# Side-chain swaps in a minibinder against an AraC-type domain

The target is an AraC-type arabinose-binding/dimerisation domain-containing protein, possibly one domain of it: MKIKSRNEFDKENIFGLGLPNDGFAQYFSGQSYLNPLNKLGETSVFVANVTFEPGCRNNWHIHKAASGGGQILICTAGEGWYQEEGKEAVSLVPGTVITIQPNVKHWHGAKADSWFSHIAVEVPGENTANEWCEPVEDAVYGGLSEMEHMKE

The starting design is a 66-residue minibinder: NQLYAMAEFNAAQIKAVAEEDAAEDGDDGGEDETFEVDVGGKEMSIEIPNASDRAKRLVRKYFVVR

In silico complex, binder last:
Amino acid sequence: MKIKSRNEFDKENIFGLGLPNDGFAQYFSGQSYLNPLNKLGETSVFVANVTFEPGCRNNWHIHKAASGGGQILICTAGEGWYQEEGKEAVSLVPGTVITIQPNVKHWHGAKADSWFSHIAVEVPGENTANEWCEPVEDAVYGGLSEMEHMKE
Amino acid sequence: NQLYAMAEFNAAQIKAVAEEDAAEDGDDGGEDETFEVDVGGKEMSIEIPNASDRAKRLVRKYFVVR
């Protein structure tokens, strides 16, 4: 269900907004938020809730790893987009689980008309690192909304 | 190393909180603080300039503090 209202969205975002994602702002178009759900390094798996304002998305990027690695998205509130390089974008809704394979160029974020939150699970691996690439262009992003509305 | 990159990111967010709190003229700007944290079995130092009470609580929320 698309949620435009911050007040209505906060009721569905049960894992919490956390802090503005200012440290990574250069890799996002729009405003996002990060709420770590466990302490970093407490165990081998880091888990956080990530929230995107309507229209917010990260740049194209890659979760690089020599072995293992990648990220799991567990979508909990609002609606978003996920797209791998060379593939059609897919809609993210509450209950959607995406296994992002290591070394695959992709992006994700909120739809233009909805807040969006997901749990991010950082999958352990060897020689892991993030490679941040170009922003998702407004024309490409806006085209997803146009295509979705045409199908309604 | 992805783990250390995430640690630096979390620390940067907390530093931004401390900067915001200090700019609001709160005496809770505090002193510069250094926290020894455990990250993936290794000790790491996190320095927070003008550490507010809120910033100190966030360090303990995001990290295993020694």
């Amino acid at each position: 269900m698309k949620i435009k209202s911050r007040n209505e969205f906060d009721k569905e975002n049960i894992f919490g907004l956390g802090l503005p994602n200012d440290g990574f702002a250069q890799y996002f178009s729009g405003q996002s938020y990060l709420n770590p759900l466990n302490k970093l390094g407490e165990t081998s798996v880091f888990v956080a809730n990530v929230t995107f304002e309507p229209g917010c998305r990260n740049n194209w990027h890659i979760h690089k790893a020599a072995s293992g690695g990648g990220q799991i998205l567990i979508c909990t509130a609002g609606e978003g987009w996920y797209q791998e390089e060379g593939k059609e974008a897919v809609s993210l809704v509450p209950g959607t689980v995406i296994t992002i394979q290591p070394n695959v160029k992709h992006w994700h974020g909120a739809k233009a008309d909805s807040w969006f939150s997901h749990i991010a699970v950082e999958v352990p691996g060897e020689n892991t690192a993030n490679e941040w690439c170009e922003p998702v262009e407004d024309a490409v992003y806006g085209g997803l909304s146009e295509m979705e509305h045409m199908k309604e | 190393n992805q783990l250390y990159a995430m640690a630096e990111f979390n620390a940067a967010q907390i530093k931004a909180v401390a900067e915001e709190d200090a700019a609001e003229d709160g005496d809770d700007g505090g002193e510069d603080e250094t926290f020894e944290v455990d990250v993936g079995g290794k000790e790491m130092s996190i320095e927070i300039p003008n550490a507010s009470d809120r910033a100190k609580r966030l360090v303990r929320k995001y990290f295993v503090v020694r």

The site spans strands and loops of the target. The binder's first helix lies against the target's Leu19 to Phe24 loop, Leu34, Leu40, Phe46 and Thr128. Its second helix and the following loop meet target Leu19, Asn35, Pro36, Lys39, Leu40 and Glu42.

All structures and binding changes here are computed predictions, not observations. Each step makes one or more swaps in the parent, the best design so far.

1. Binder Ala5, in the first helix, has no steady contact with the target. How does A5E compare with the parent? Result: It probably matches the parent and is not kept. Glu5 only grazes target Asn130. Contacts appear elsewhere, including binder Phe9 with target Tyr27, but bring no clear predicted benefit.

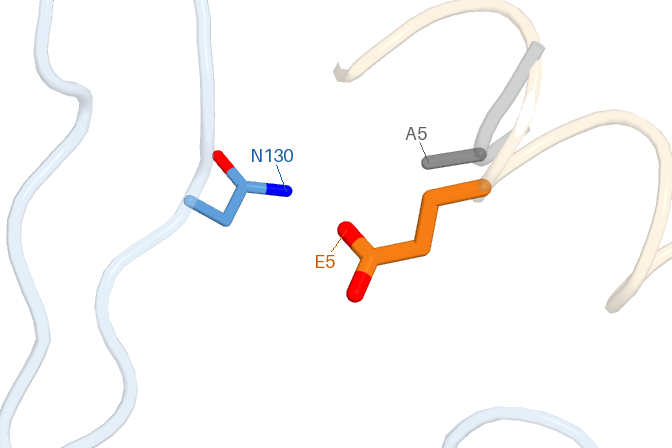
A5E near target Asn130, with the old side chain gray, the new one orange and target residues blue. Dashes in these pictures mark polar contacts in a single prediction; the text goes by what most predictions agree on, which may be fewer bonds.

2. Binder Phe63, in the loop after the second helix, lightly touches target Lys39 and Leu40. Does F63Q strengthen or weaken the complex? Result: It is predicted to weaken it greatly, so Phe63 stays. The variant cannot be placed reliably on the target. Such faint contacts do not explain the loss; perhaps the ring supports the binder's own fold.

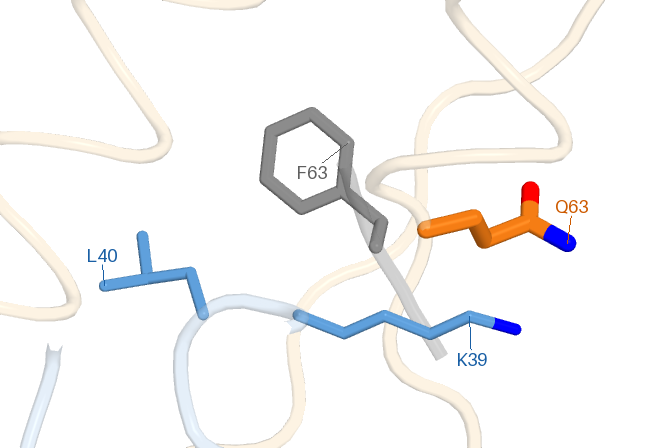
F63Q laid onto the parent's pose, beside target Lys39 and Leu40.

3. Binder Ala12, in the first helix, makes no lasting target contact. True or false: with A12V, predicted binding falls below the parent's? Result: False; it is expected to bind better, and becomes the parent. Val12 rests against target Asp22 and Gly23, while binder Gln13 moves its hydrogen bond from the target's Pro20 backbone to Asn21. The branched side chain likely fills space that alanine cannot reach.

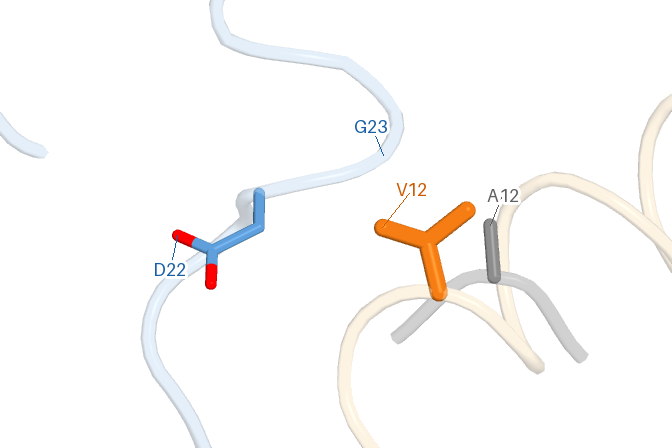
A12V beside target Asp22 and Gly23.

4. In the first helix, binder Gln13 lies against target Leu19 and Asn21, hydrogen-bonding to the latter, and binder Ala16 brushes target Asp22. How does Q13M/A16S fare against the parent? Result: It probably outperforms it, and both swaps carry forward. Met13 nestles against target Leu19, Leu34 and Pro36, and Ser16 hydrogen-bonds to target Asp22. A flexible nonpolar chain plausibly suits that hydrophobic patch, as a hydroxyl suits the carboxylate, but neither swap can be credited alone.

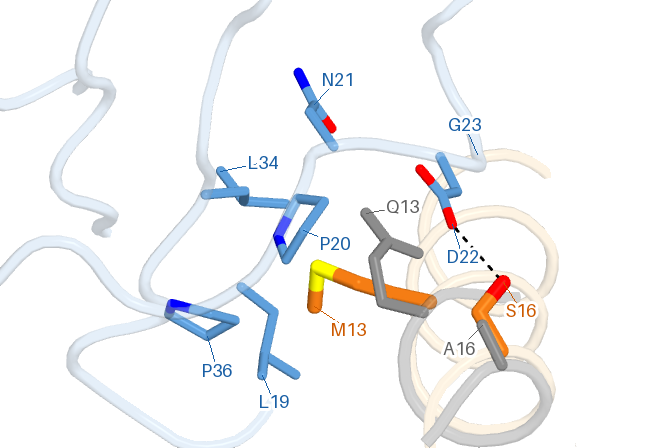
Q13M/A16S with target Leu19 to Gly23, Leu34 and Pro36.

5. Binder Phe9, in the first helix, sits against target Gly23 and Phe24. Does F9A strengthen or weaken the complex? Result: It strengthens the modelled complex and joins the parent. Ala9 touches the same residues, while binder Tyr62 loses a hydrogen bond to target Asn35. The contacts do not explain the gain, though a methyl group may fit more easily against this loop than a ring.

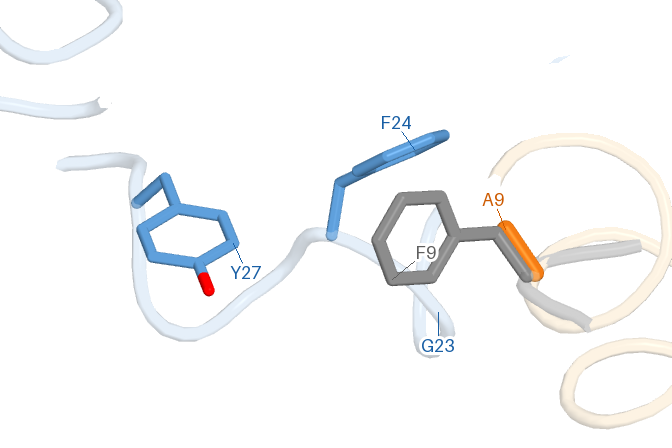
F9A with target Gly23, Phe24 and Tyr27.

6. Binder Met13 contacts target Leu19, Leu34 and Pro36. True or false: with M13H, the design is expected to bind less well than the parent? Result: True, predicted binding drops, and Met13 stays. His13 keeps target Leu19 and Leu34, adds Asn21 and Asp22, and hydrogen-bonds to the backbone of Asp22 and Gly23, but loses Pro36. The new polar contacts apparently cannot replace methionine's nonpolar fit.

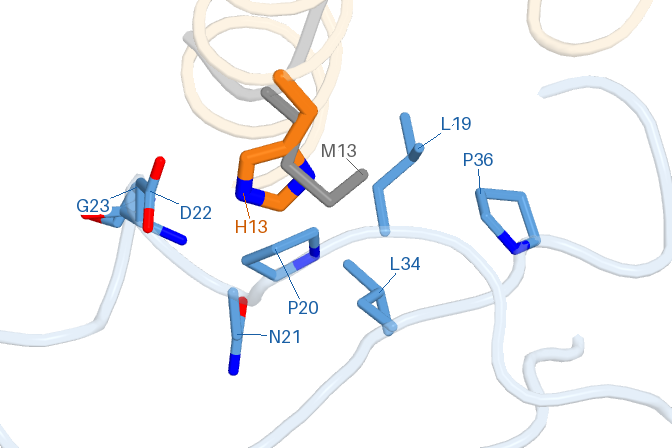
M13H with target Leu19 to Gly23, Leu34 and Pro36.

7. Binder Ala7, in the first helix, just reaches target Leu40. How does A7F measure up to the parent? Result: It probably performs about the same, so Ala7 remains. Phe7 still only skims that leucine, although binder Phe63 now leans on it and binder Tyr62 regains its hydrogen bond to target Asn35. Position 7 seems too peripheral for extra bulk to help.

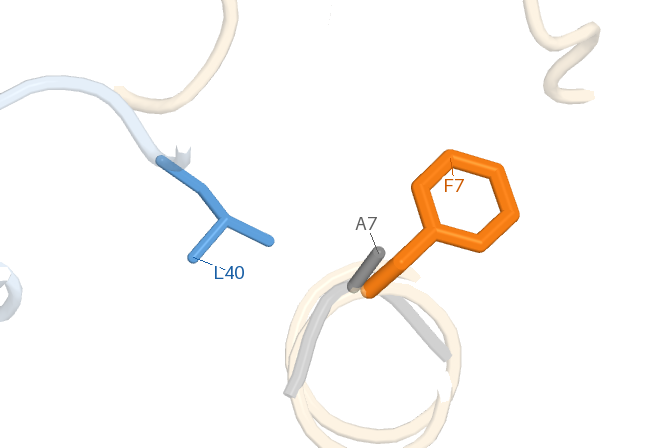
A7F beside target Leu40.

8. Binder Val12 touches target Asp22 and Gly23. Binder Tyr62, in the second helix, rests on target Pro36 and shares a backbone hydrogen bond with Leu40. Does V12N/Y62W strengthen or weaken the complex? Result: It weakens the computed complex, and neither swap is kept. Asn12 has no steady target contact. Trp62 keeps tyrosine's contacts and adds target Leu19, but binder Met13 loses target Pro36. Lost valine packing or crowding by the larger ring could be responsible.

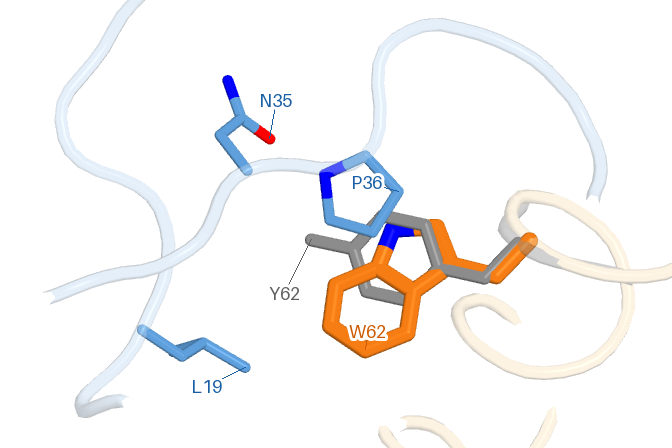
Y62W with target Leu19, Asn35 and Pro36.

9. Binder Asn1, at the chain's tip, grazes target Thr128, while binder Met13 covers the target's Leu19, Leu34 and Pro36 patch. True or false: N1Q/M13E lowers predicted binding? Result: True, it is expected to bind far less well, and the parent stands. Gln1 still grazes Thr128, but Glu13 leaves the patch for target Asn21. The cost of burying a charge is the likelier cause, though the swaps are not tested separately.

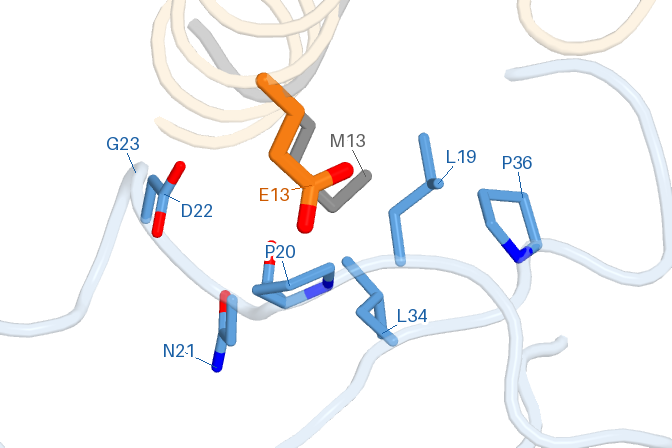
M13E with target Leu19 to Gly23, Leu34 and Pro36.

10. Binder Ala9 meets target Gly23 and Phe24, and its helix neighbor Asn10 lightly touches target Leu34, Pro36, Leu40 and Phe46. How does A9W/N10K compare with the parent? Result: It probably falls far short and is dropped. No dependable bound arrangement emerges, so the new contacts are unknown. Tryptophan may crowd the target loop, lysine may bring charge into nonpolar surroundings, or both.

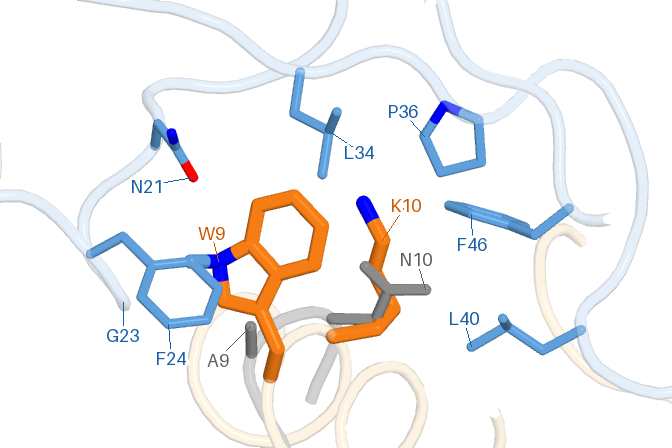
A9W/N10K with target Gly23, Phe24, Leu34, Pro36, Leu40 and Phe46.

11. Binder Met13 lies across target Leu19, Leu34 and Pro36. Does M13K make the complex stronger or weaker? Result: Much weaker, by prediction, so methionine stays. Lys13 retains only Leu19. Lysine is long and flexible like methionine, which suggests that its charged tip is what suits this hydrophobic patch so poorly.

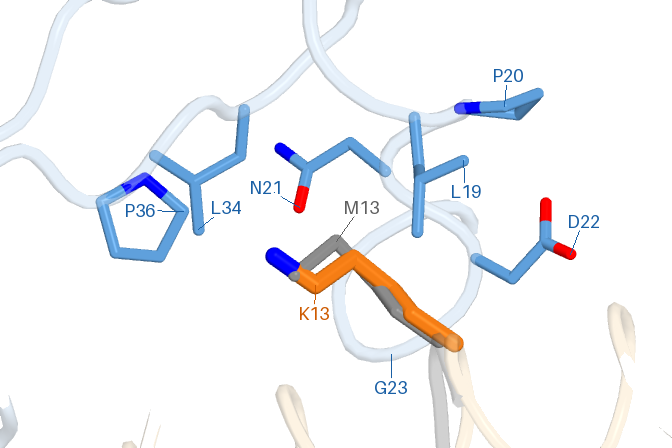
M13K with target Leu19 to Gly23, Leu34 and Pro36.

12. Binder Asn1 brushes target Thr128, and binder Ala9 sits against target Gly23 and Phe24. True or false: with N1Q/A9Q, modelled binding falls below the parent's? Result: True, it is predicted to bind less well, and both swaps are discarded. Gln1 skims target Gly125, Asn127 and Thr128, while Gln9 keeps alanine's partners. Hydrogen bonds even appear elsewhere, so the contacts leave the loss unexplained. A preference for a small residue at position 9 would fit step 5, but N1Q may contribute.

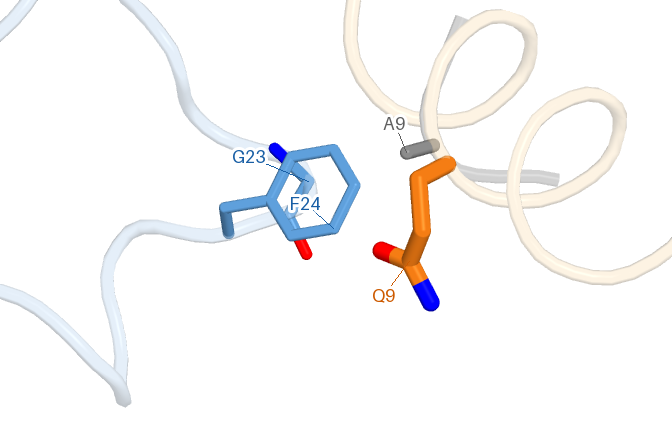
A9Q beside target Gly23 and Phe24.

13. Binder Arg60, in the second helix, hydrogen-bonds through its backbone to target Lys39. How does R60Y fare against the parent? Result: It probably matches it, and Arg60 is retained. Tyr60 makes the same bond, and binder Tyr62 gains contact with target Leu19. Either residue supplies the same backbone, which likely explains the tolerance.

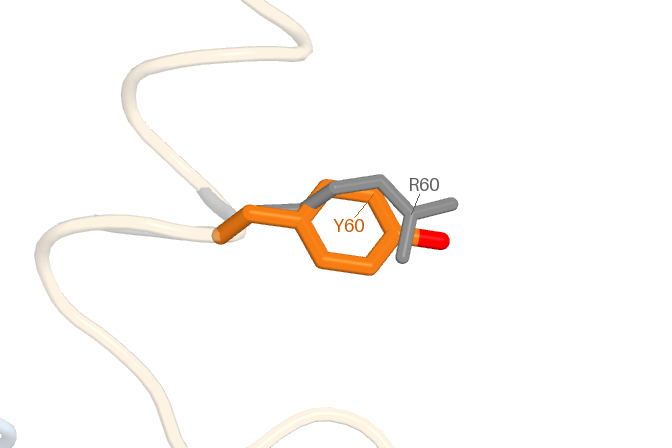
R60Y, with no target residue close enough to be drawn.

14. Binder Met6, in the first helix, presses against target Leu40, Phe46 and Glu122. Does M6G strengthen or weaken the complex? Result: It greatly weakens the predicted complex and is not kept. Gly6 holds no steady target contact, and the binder shifts position. Removing the side chain probably costs a hydrophobic anchor, and glycine may also loosen the helix.

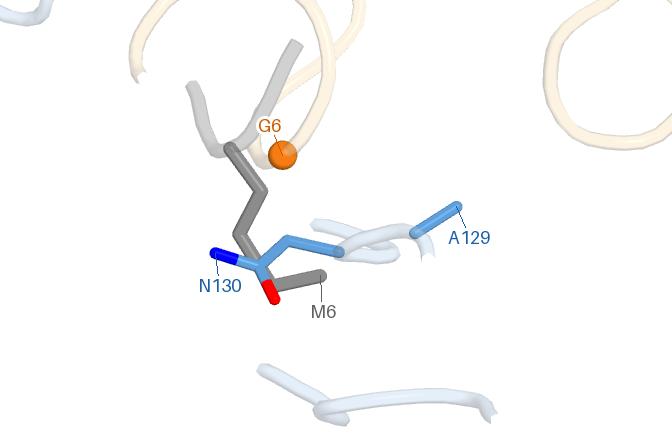
M6G with the parent laid onto the new pose, near target Ala129 and Asn130.

15. Binder Met13 rests on target Leu19, Leu34 and Pro36, and binder Phe63 just reaches target Lys39 and Leu40. True or false: M13N/F63D reduces predicted binding? Result: True, computed binding is far poorer, and the parent stands. The variant finds no reliable placement. Both swaps trade nonpolar side chains for polar ones, echoing earlier losses at these positions, but their shares cannot be separated.

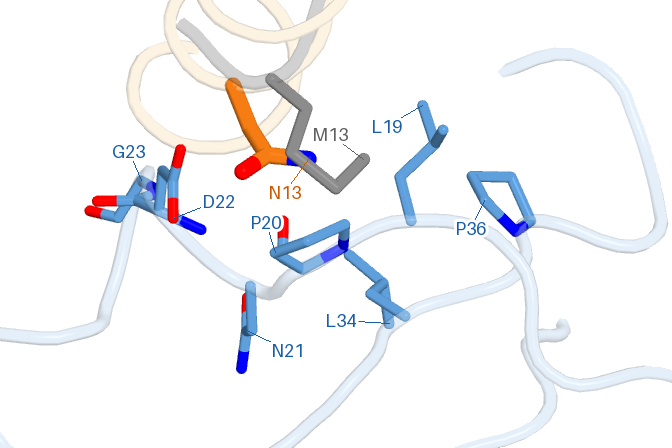
M13N laid onto the parent's pose, with target Leu19 to Gly23, Leu34 and Pro36.

16. Binder Tyr62 leans on target Pro36 and pairs backbone to backbone with target Leu40. How does Y62E compare with the parent? Result: It probably underperforms, so Tyr62 stays. Glu62 keeps both contacts, but binder Met13 loses target Pro36, as in step 8. Tyrosine may help seat that methionine, and a carboxylate is likely a poorer partner for proline's nonpolar ring.

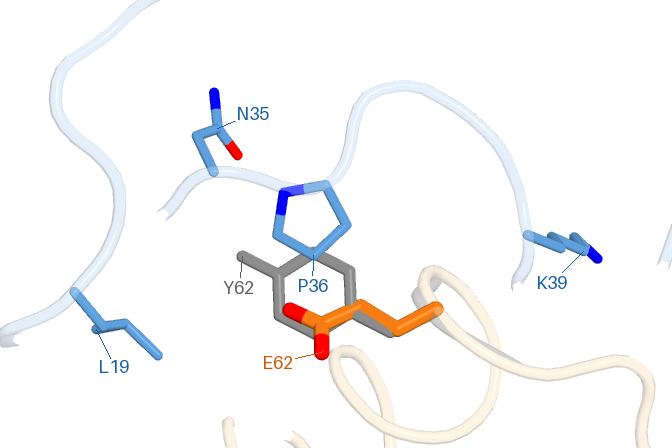
Y62E with target Leu19, Asn35, Pro36 and Lys39.

The best design carries F9A/A12V/Q13M/A16S and is predicted to bind far better than the start, with a confidently modelled interface: NQLYAMAEANAVMIKSVAEEDAAEDGDDGGEDETFEVDVGGKEMSIEIPNASDRAKRLVRKYFVVR

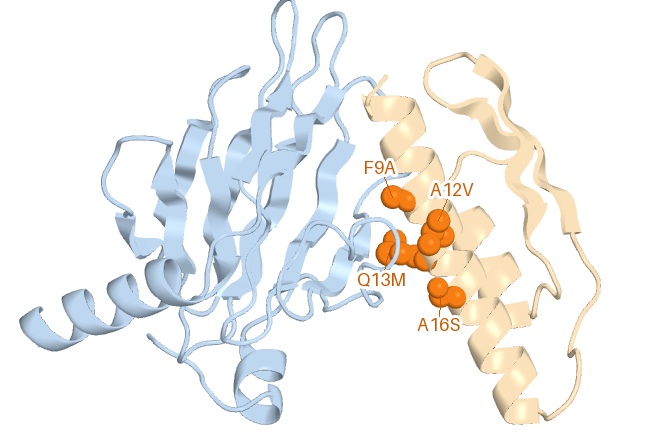
The final complex, with the target pale blue, the binder pale orange and side chains that differ from the start as orange spheres.

Against this target, the predictions favor two nonpolar anchors on the binder's first helix: Met6 against target Leu40 and Phe46, and Met13 against target Leu19, Leu34 and Pro36. Facing the target's Asp22 to Phe24 stretch, they favor compact binder residues: alanine at 9, valine at 12 and possibly a hydrogen-bonding serine at 16, which is introduced only alongside Met13.

Near the binder's far end, they favor keeping Tyr62 over target Pro36, and keeping Phe63 despite its faint contacts. Binder Gln2, Arg60 and Tyr62 add backbone hydrogen bonds to target Thr128, Lys39 and Leu40, respectively. The swaps tried at binder positions 5, 7 and 60 make little predicted difference. The predictions argue against charged or polar replacements for Met13, Tyr62 or Phe63, against bulk at position 9, and against stripping the side chain from position 6.